# A nanobody against a response regulator receiver protein

Target, a response regulator receiver protein from Ectothiorhodospiraceae: MHIHLDTTDLMTRVRLESRWRSAGATVTSGDGAERPDLVVIDLAARDVDTVATWRERCPDAAILAFGPHVEGAMLKAARQAGADEVVVRGKVADRVSRRIEGSAAP

Starting nanobody: QVQLVESGGGSVQAGGSLRLSCAASGVTNSDDVLGWFRQAPGKQREFVAAILLENGLTYYADSVKGRFTITRDNAKNTMYLQMDSLKPEDTAVYYCNALVRDYYGKDYHYWGQGTQVTVSS

In silico complex, binder last:
Amino acid sequence: MHIHLDTTDLMTRVRLESRWRSAGATVTSGDGAERPDLVVIDLAARDVDTVATWRERCPDAAILAFGPHVEGAMLKAARQAGADEVVVRGKVADRVSRRIEGSAAP
Amino acid sequence: QVQLVESGGGSVQAGGSLRLSCAASGVTNSDDVLGWFRQAPGKQREFVAAILLENGLTYYADSVKGRFTITRDNAKNTMYLQMDSLKPEDTAVYYCNALVRDYYGKDYHYWGQGTQVTVSS
């Protein structure tokens, strides 16, 4: 499973990359991903327009956005921009790990 | 309570070395991350290096790879930045940072007060 992580918080990046790589994923960051299976977007560093950009660039990818205490307006805007899931920051590591495990199912 | 205290800053000539220390009380969970950032006058704060508490893996900015080494002493709960082959461009205030997950799973950044590193030609 190829995950592309879009965040400007490099401390968050190194924590999440380590967790998901240990679960068996290939993880890329920065500006040059080709055809990820999942794009994970940090809404604390990006805005909702970034979600729409990834949806247009990667129409076949799943998109998961996360942020601090995601309020209803932010949830709605991110889903309208094309996010398949929106989760709070504290849950993103485990939620993506569950997707990795689900992709390995027989 | 998380507290970060940097030490070891100072002035050196280009080509010299310095070792920064960060005493990181309250940073004990395997999910936590310790790191170094720096800010030169008139520039944005930039990432330098990080170390994961879980497995000791390290990450470096391209500008410092091969010259800087981040390590951690688990017994002393202290992180270090060994800075070799210093350049005038490394002149900055260096900040210790911790990304800490609380009991409820919320993430918080904690910062030290900073320590000045000056590299003269």

The site centred on a target helix carrying hydrophobic Leu10, Met11 and Val14, then polar Arg15, Ser18 and Arg19, with Asp9 just before it. Nearby lay the target's Pro68–Val70 loop and Arg89–Lys91 segment. The nanobody's CDR1 met the helix arginines, CDR2 lay along Val14 and Ser18, and CDR3 spanned Asp9, Met11, Arg15 and Arg89. All structures and changes in binding described here were computed, not measured.

## Contacts along the helix and the His69 loop

Trial 1 modelled E54W with K106D, and the pair appeared to enhance binding. In CDR2, Glu54 had only grazed target Arg19, whereas Trp54 lay across Ser18, Arg19 and Ser22 and hydrogen-bonded to Ser18. In CDR3, Lys106 had lacked a stable partner, but Asp106 settled against target Pro68 and His69, hydrogen-bonding to the histidine's backbone and side chain. Binder Gly105 also gained a backbone hydrogen bond with target Gly90, and binder Asp107 a salt bridge with Arg89. Either mutation could have been responsible, and both entered the working design.

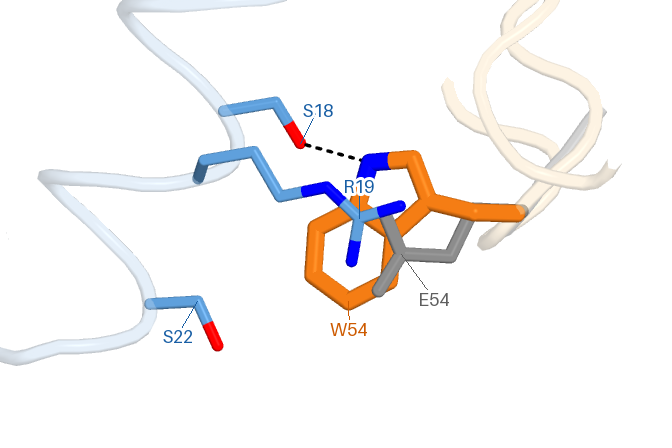
E54W beside target Ser18, Arg19 and Ser22, with the old side chain gray, the new one orange and target residues blue. Here and below, any dashes link polar atoms that lie close in one sampled model; the discussion ignores those that don't recur across predictions.

In trial 2, predicted affinity for the D106M variant went down. Methionine still touched target Pro68 but gave up the hydrogen bonds to His69, suggesting that hydrophobic contact was a poor substitute on this loop.

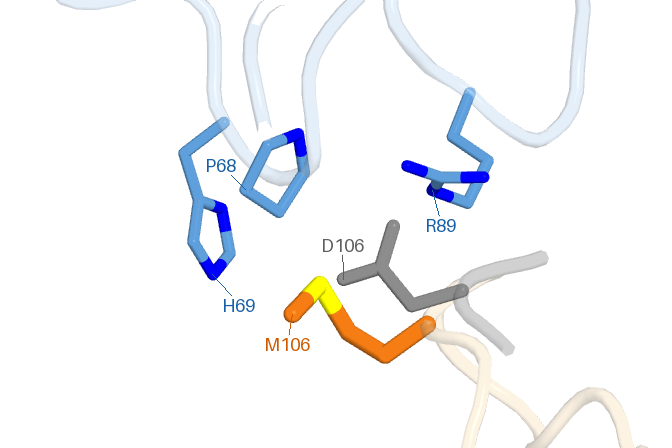
D106M beside target Pro68, His69 and Arg89.

With D32S, N55Q, G105Y and D106G, the trial 3 binder was expected to bind far worse. It could not be placed reliably, so its contacts were unknown. Binder Asn55, Gly105 and Asp106 had hydrogen-bonded to target Ser18, Gly90 and His69 respectively, so several anchors were at risk together.

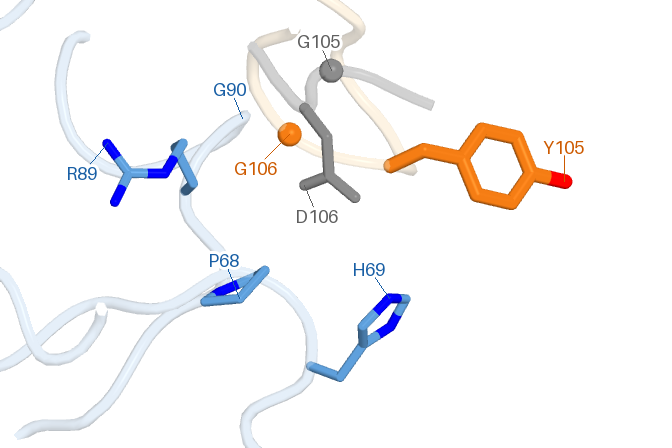
D106G and G105Y near target Pro68, His69, Arg89 and Gly90.

Trial 4 modelled H109M in CDR3, which appeared to impair binding severely. Methionine preserved the contact with target Met11 but could not replace histidine's hydrogen bond to Asp9, probably an important polar anchor beside the hydrophobic patch.

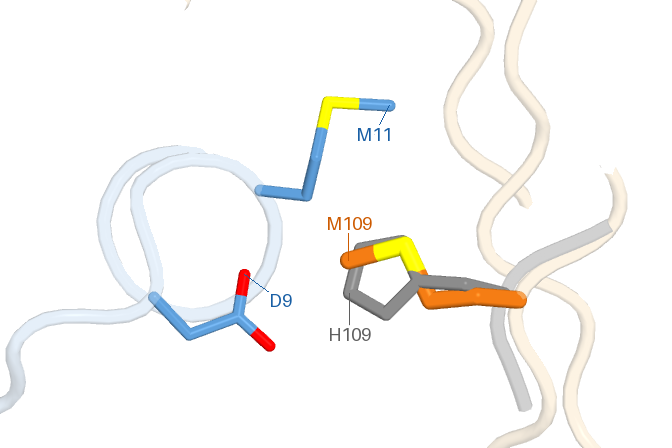
H109M with target Asp9 and Met11.

## Around the target's arginines

Predicted affinity for the S30D variant in trial 5 stayed about the same, and it was not kept. An acid near target Arg19 might seem useful, but this CDR1 aspartate, like the serine, only brushed it and formed no salt bridge.

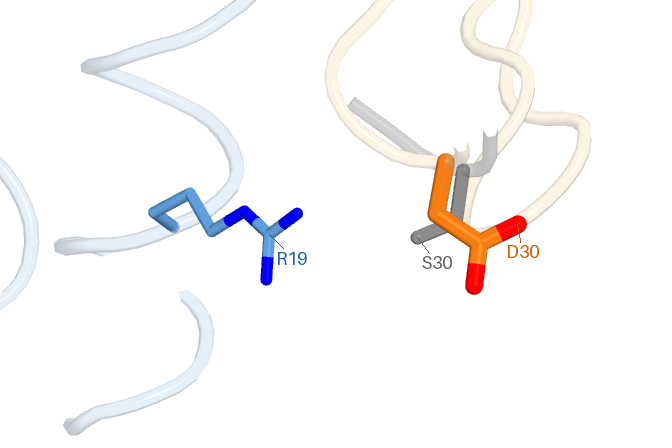
S30D near target Arg19.

With R101F in trial 6, the nanobody was predicted to bind better. Arg101 in CDR3 had held a positive charge close to target Arg15, and phenylalanine presumably relieved that repulsion while offering the arginine a flat surface. Arg15 also changed partners on the binder, gaining a salt bridge with Asp31 and contact with Leu52 while losing its bridge to Asp107 and its packing with Leu99. R101F joined the working design.

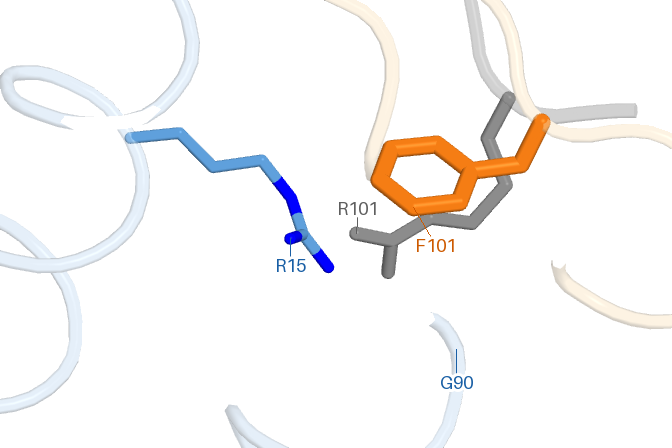
R101F beside target Arg15 and Gly90.

Trial 7 modelled Y104K, which appeared to leave binding essentially unaffected and was not retained. The CDR3 tyrosine had rested on target His69 and lysine scarcely reached it, so that ring contact seemed to contribute little.

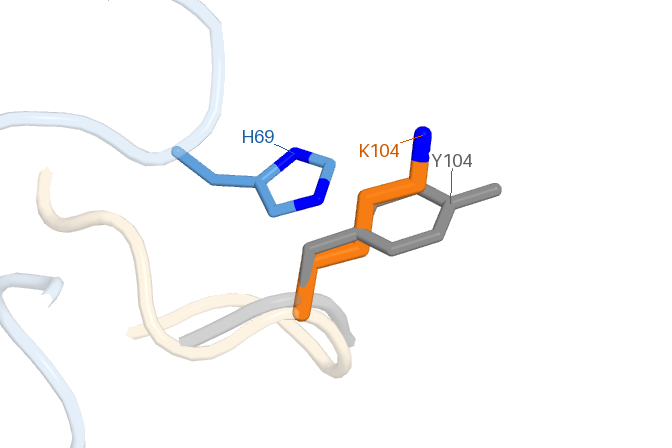
Y104K near target His69.

Predicted affinity fell sharply for G35A with D107L in trial 8, and no dependable complex emerged. Leucine could not supply Asp107's salt bridge to target Arg89, while alanine may have crowded binder position 35, on the fringe of target Met11. The effects could not be separated.

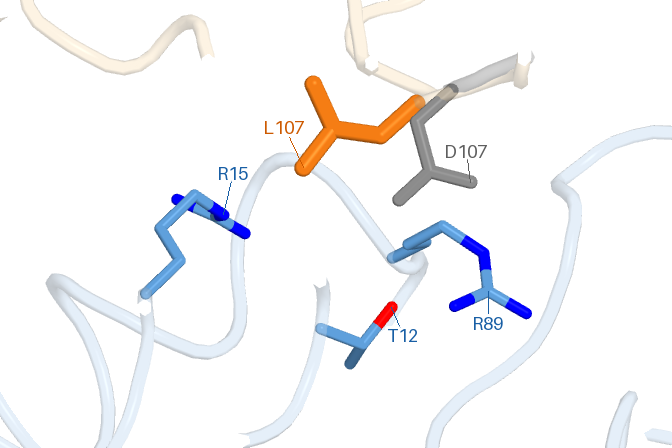
D107L with target Thr12, Arg15 and Arg89.

Given N55G, Y59A, N97S and F101Y, the trial 9 binder was expected to bind far worse. Its Tyr101 hydrogen-bonded to target Arg15 and its Ser97 met Met11. However, CDR2 lost Asn55's hydrogen bond to target Ser18 and much of its packing on Val14, and binder Asp31 lost its bridge to Arg15. Those losses plausibly outweighed the gains.

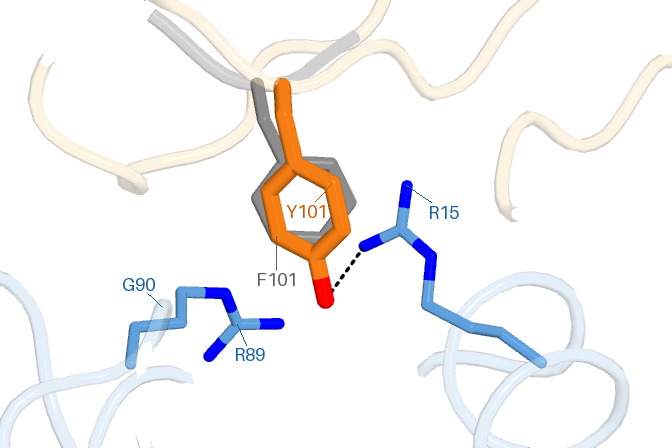
F101Y beside target Arg15, Arg89 and Gly90.

Trial 10 modelled W54E, L57A, F101R and D106Y, which appeared to weaken binding greatly. The reversions removed tryptophan's packing on the helix and restored the like charge beside target Arg15. Binder Tyr106 reached target Pro68, Val70 and Glu71 but dropped the hydrogen bond to His69's backbone, and its new contacts evidently did not compensate.

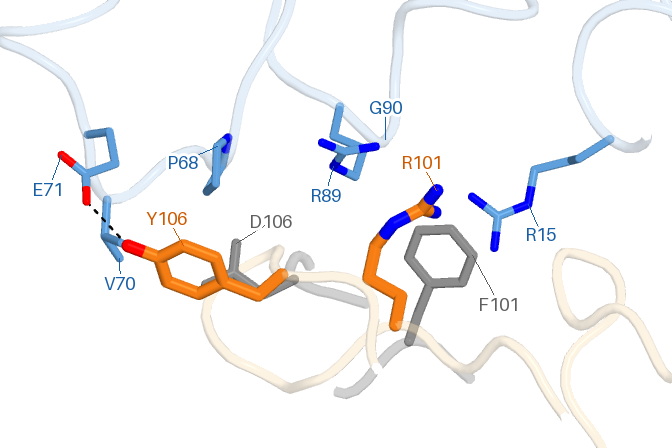
D106Y and F101R, with the old binder laid onto the new pose, near target Arg15, Pro68, Val70 and Glu71.

## The Met11 and Val14 patch

In trial 11, predicted affinity for the L99V and Y104V variant dropped steeply. These CDR3 valines still touched target Met11 and His69 respectively, although binder Asp31 lost its backbone hydrogen bond to Arg15. Beta-branched residues may have altered the loop, but the contacts did not explain so large a fall.

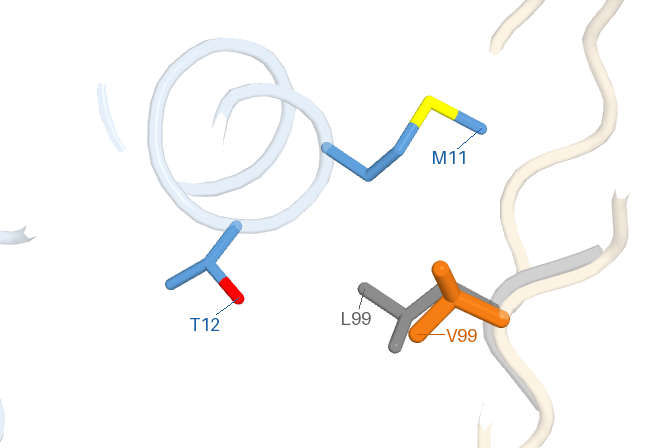
L99V beside target Met11 and Thr12.

With Y59L in trial 12, the nanobody was predicted to bind worse. Both CDR2 side chains lay against target Val14, so no lost contact accounted for it. Perhaps the broader ring covered the valine better.

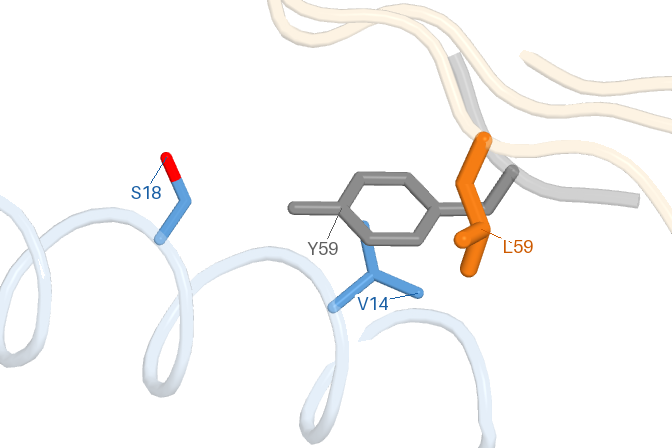
Y59L with target Val14 and Ser18.

Trial 13 modelled H109N, and it appeared to impair binding. Asparagine kept the hydrogen bond to target Asp9 but lost contact with Met11, the converse of H109M, and the penalty was smaller. Histidine probably suited the position by doing both jobs, with the hydrogen bond mattering more.

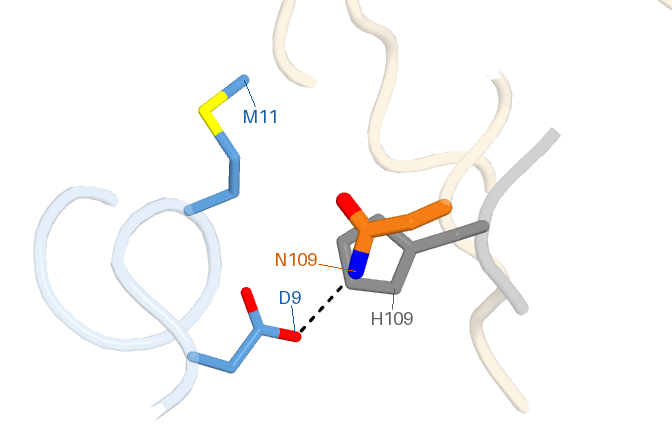
H109N with target Asp9 and Met11.

## From Lys91 across the helix face

Predicted affinity for Y104D with G105D in trial 14 was about unchanged. Binder Asp105 kept the backbone hydrogen bond to target Gly90 and added a salt bridge to Lys91, while Asp104 traded packing on target His69 for a backbone hydrogen bond. Target Arg15 shifted contacts from binder Asp31 and Leu52 to Leu99 and Asp107. Gains and losses may have cancelled, and the working design stayed as it was.

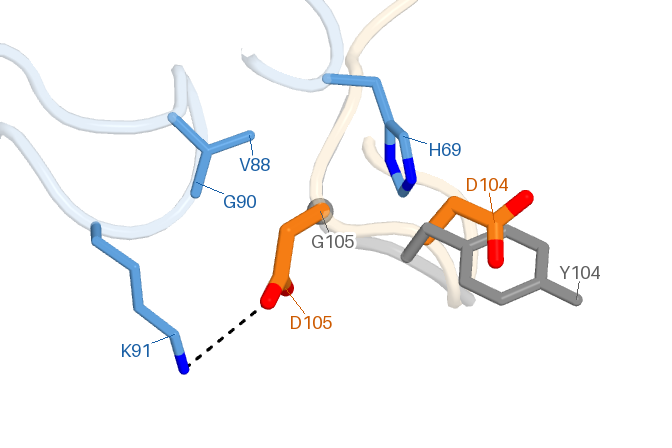
G105D and Y104D near target His69, Val88, Gly90 and Lys91.

With D31Q, L52E, L99K and D107Q, the trial 15 binder was expected to bind far worse, and its position was uncertain. The mutations removed acids that had paired with target Arg15, Arg19 and Arg89, and put charges where leucines had covered target Val14 and Met11. Either change could have been costly.

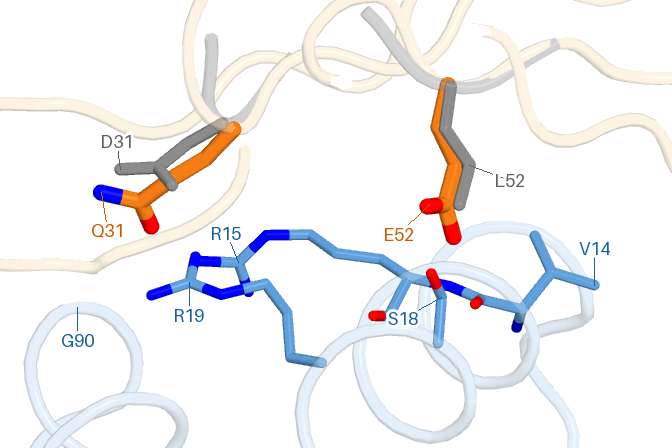
D31Q and L52E, laid onto the earlier design's pose, near target Val14, Arg15, Ser18 and Arg19.

Trial 16 modelled L53V, W54E, D106R and H109N, which appeared to damage binding badly. No trustworthy arrangement was found. Binder Leu53 had made no lasting contact, but Trp54, Asp106 and His109 had all engaged the target, and H109N had already been unfavorable alone.

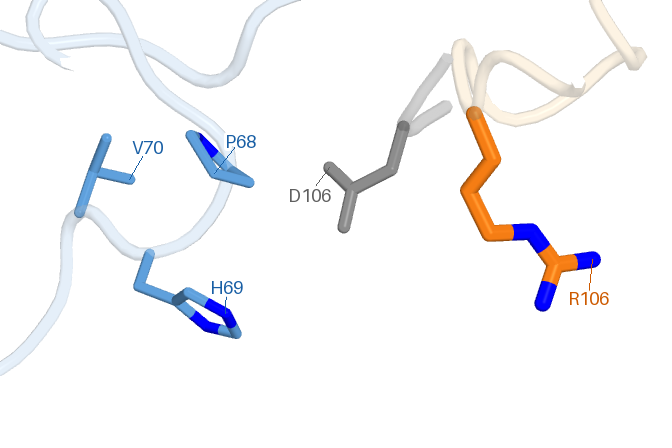
D106R near target Pro68, His69 and Val70.

Predicted affinity for the G35D variant plunged in trial 17, again without a credible complex. The glycine had sat just within reach of target Met11, so the likely trouble was added bulk and charge beside a hydrophobic contact.

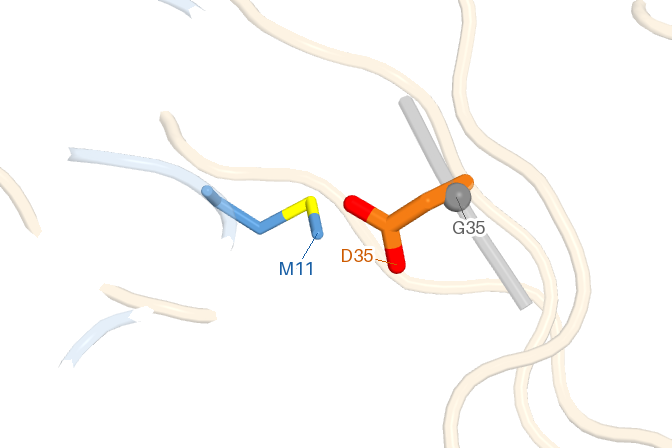
G35D near target Met11.

With S30T, L57G, Y103E and G105D in trial 18, the nanobody was predicted to bind better. Its Asp105 kept the backbone bond to target Gly90, lay against Gly90 and Lys91, and formed a salt bridge with the lysine. Binder Thr30 only skimmed target Arg19, and Gly57 and Glu103 had no steady partners. The bridge was the clearest gain, but it had also formed in trial 14 without net benefit, so G105D could not take sole credit. All four mutations entered the working design.

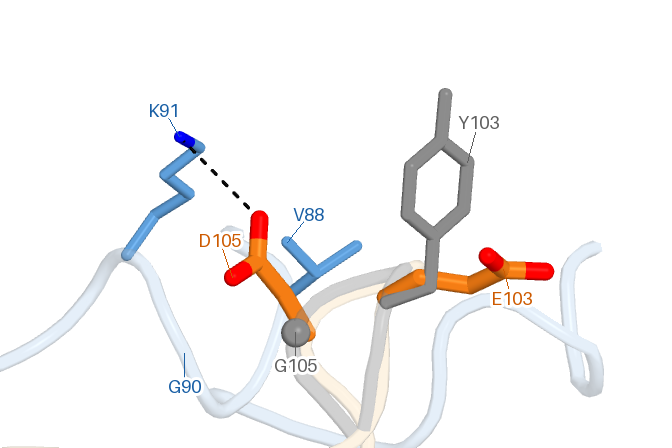
G105D and Y103E near target Val88, Gly90 and Lys91.

Trial 19 modelled L34M, W54E, Y104D and D106Y, which appeared to impair binding heavily. Binder Glu54 formed a salt bridge with target Arg19 but lacked tryptophan's broad packing. In CDR3, Asp104 left target His69 and Tyr106 made no hydrogen bonds to it, while binder position 34 stayed peripheral. The new charge pair apparently could not cover those losses.

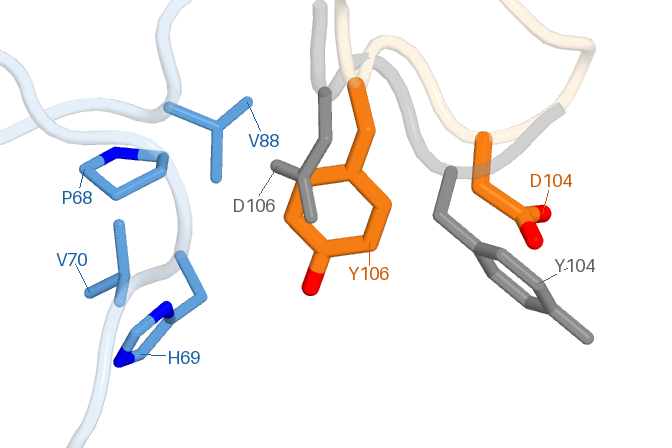
D106Y and Y104D near target Pro68, His69, Val70 and Val88.

## The whole interface

The best design came from trial 18 and carried S30T, E54W, L57G, R101F, Y103E, G105D and K106D. It was predicted to bind far better than the starting nanobody, with a confidently modelled interface.

Final nanobody: QVQLVESGGGSVQAGGSLRLSCAASGVTNTDDVLGWFRQAPGKQREFVAAILLWNGGTYYADSVKGRFTITRDNAKNTMYLQMDSLKPEDTAVYYCNALVFDEYDDDYHYWGQGTQVTVSS

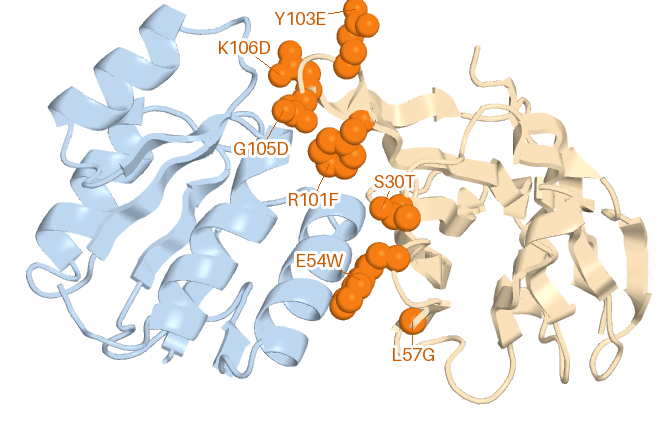
The final complex, with the target pale blue, the binder pale orange and side chains that differ from the start as orange spheres.

Along the helix, the predictions favored hydrophobic cover for target Leu10, Met11 and Val14, supplied by binder Val33, Phe37, Phe47, Leu52, Tyr59 and Leu99. Single mutations supported tyrosine over leucine at binder position 59, phenylalanine over arginine at 101 against target Arg15, and histidine at 109 to engage both Asp9 and Met11. Tryptophan at binder position 54 and asparagine at 55 suited the surface around target Ser18, though they were tested only in combinations.

Around that core, the predictions favored binder acids with definite target partners: Asp31 with Arg15 and Arg19, Asp105 with Lys91, Asp106 with His69, and Asp107 with Arg89. Of these, only Asp106 was tested alone. Binder positions 30 and 104 tolerated some change. The models argued against positive charge beside target Arg15, aspartate in place of binder Gly35, trimming the side chains over the hydrophobic patch, and trading the hydrogen bonds at binder positions 106 and 109 for hydrophobic contact alone.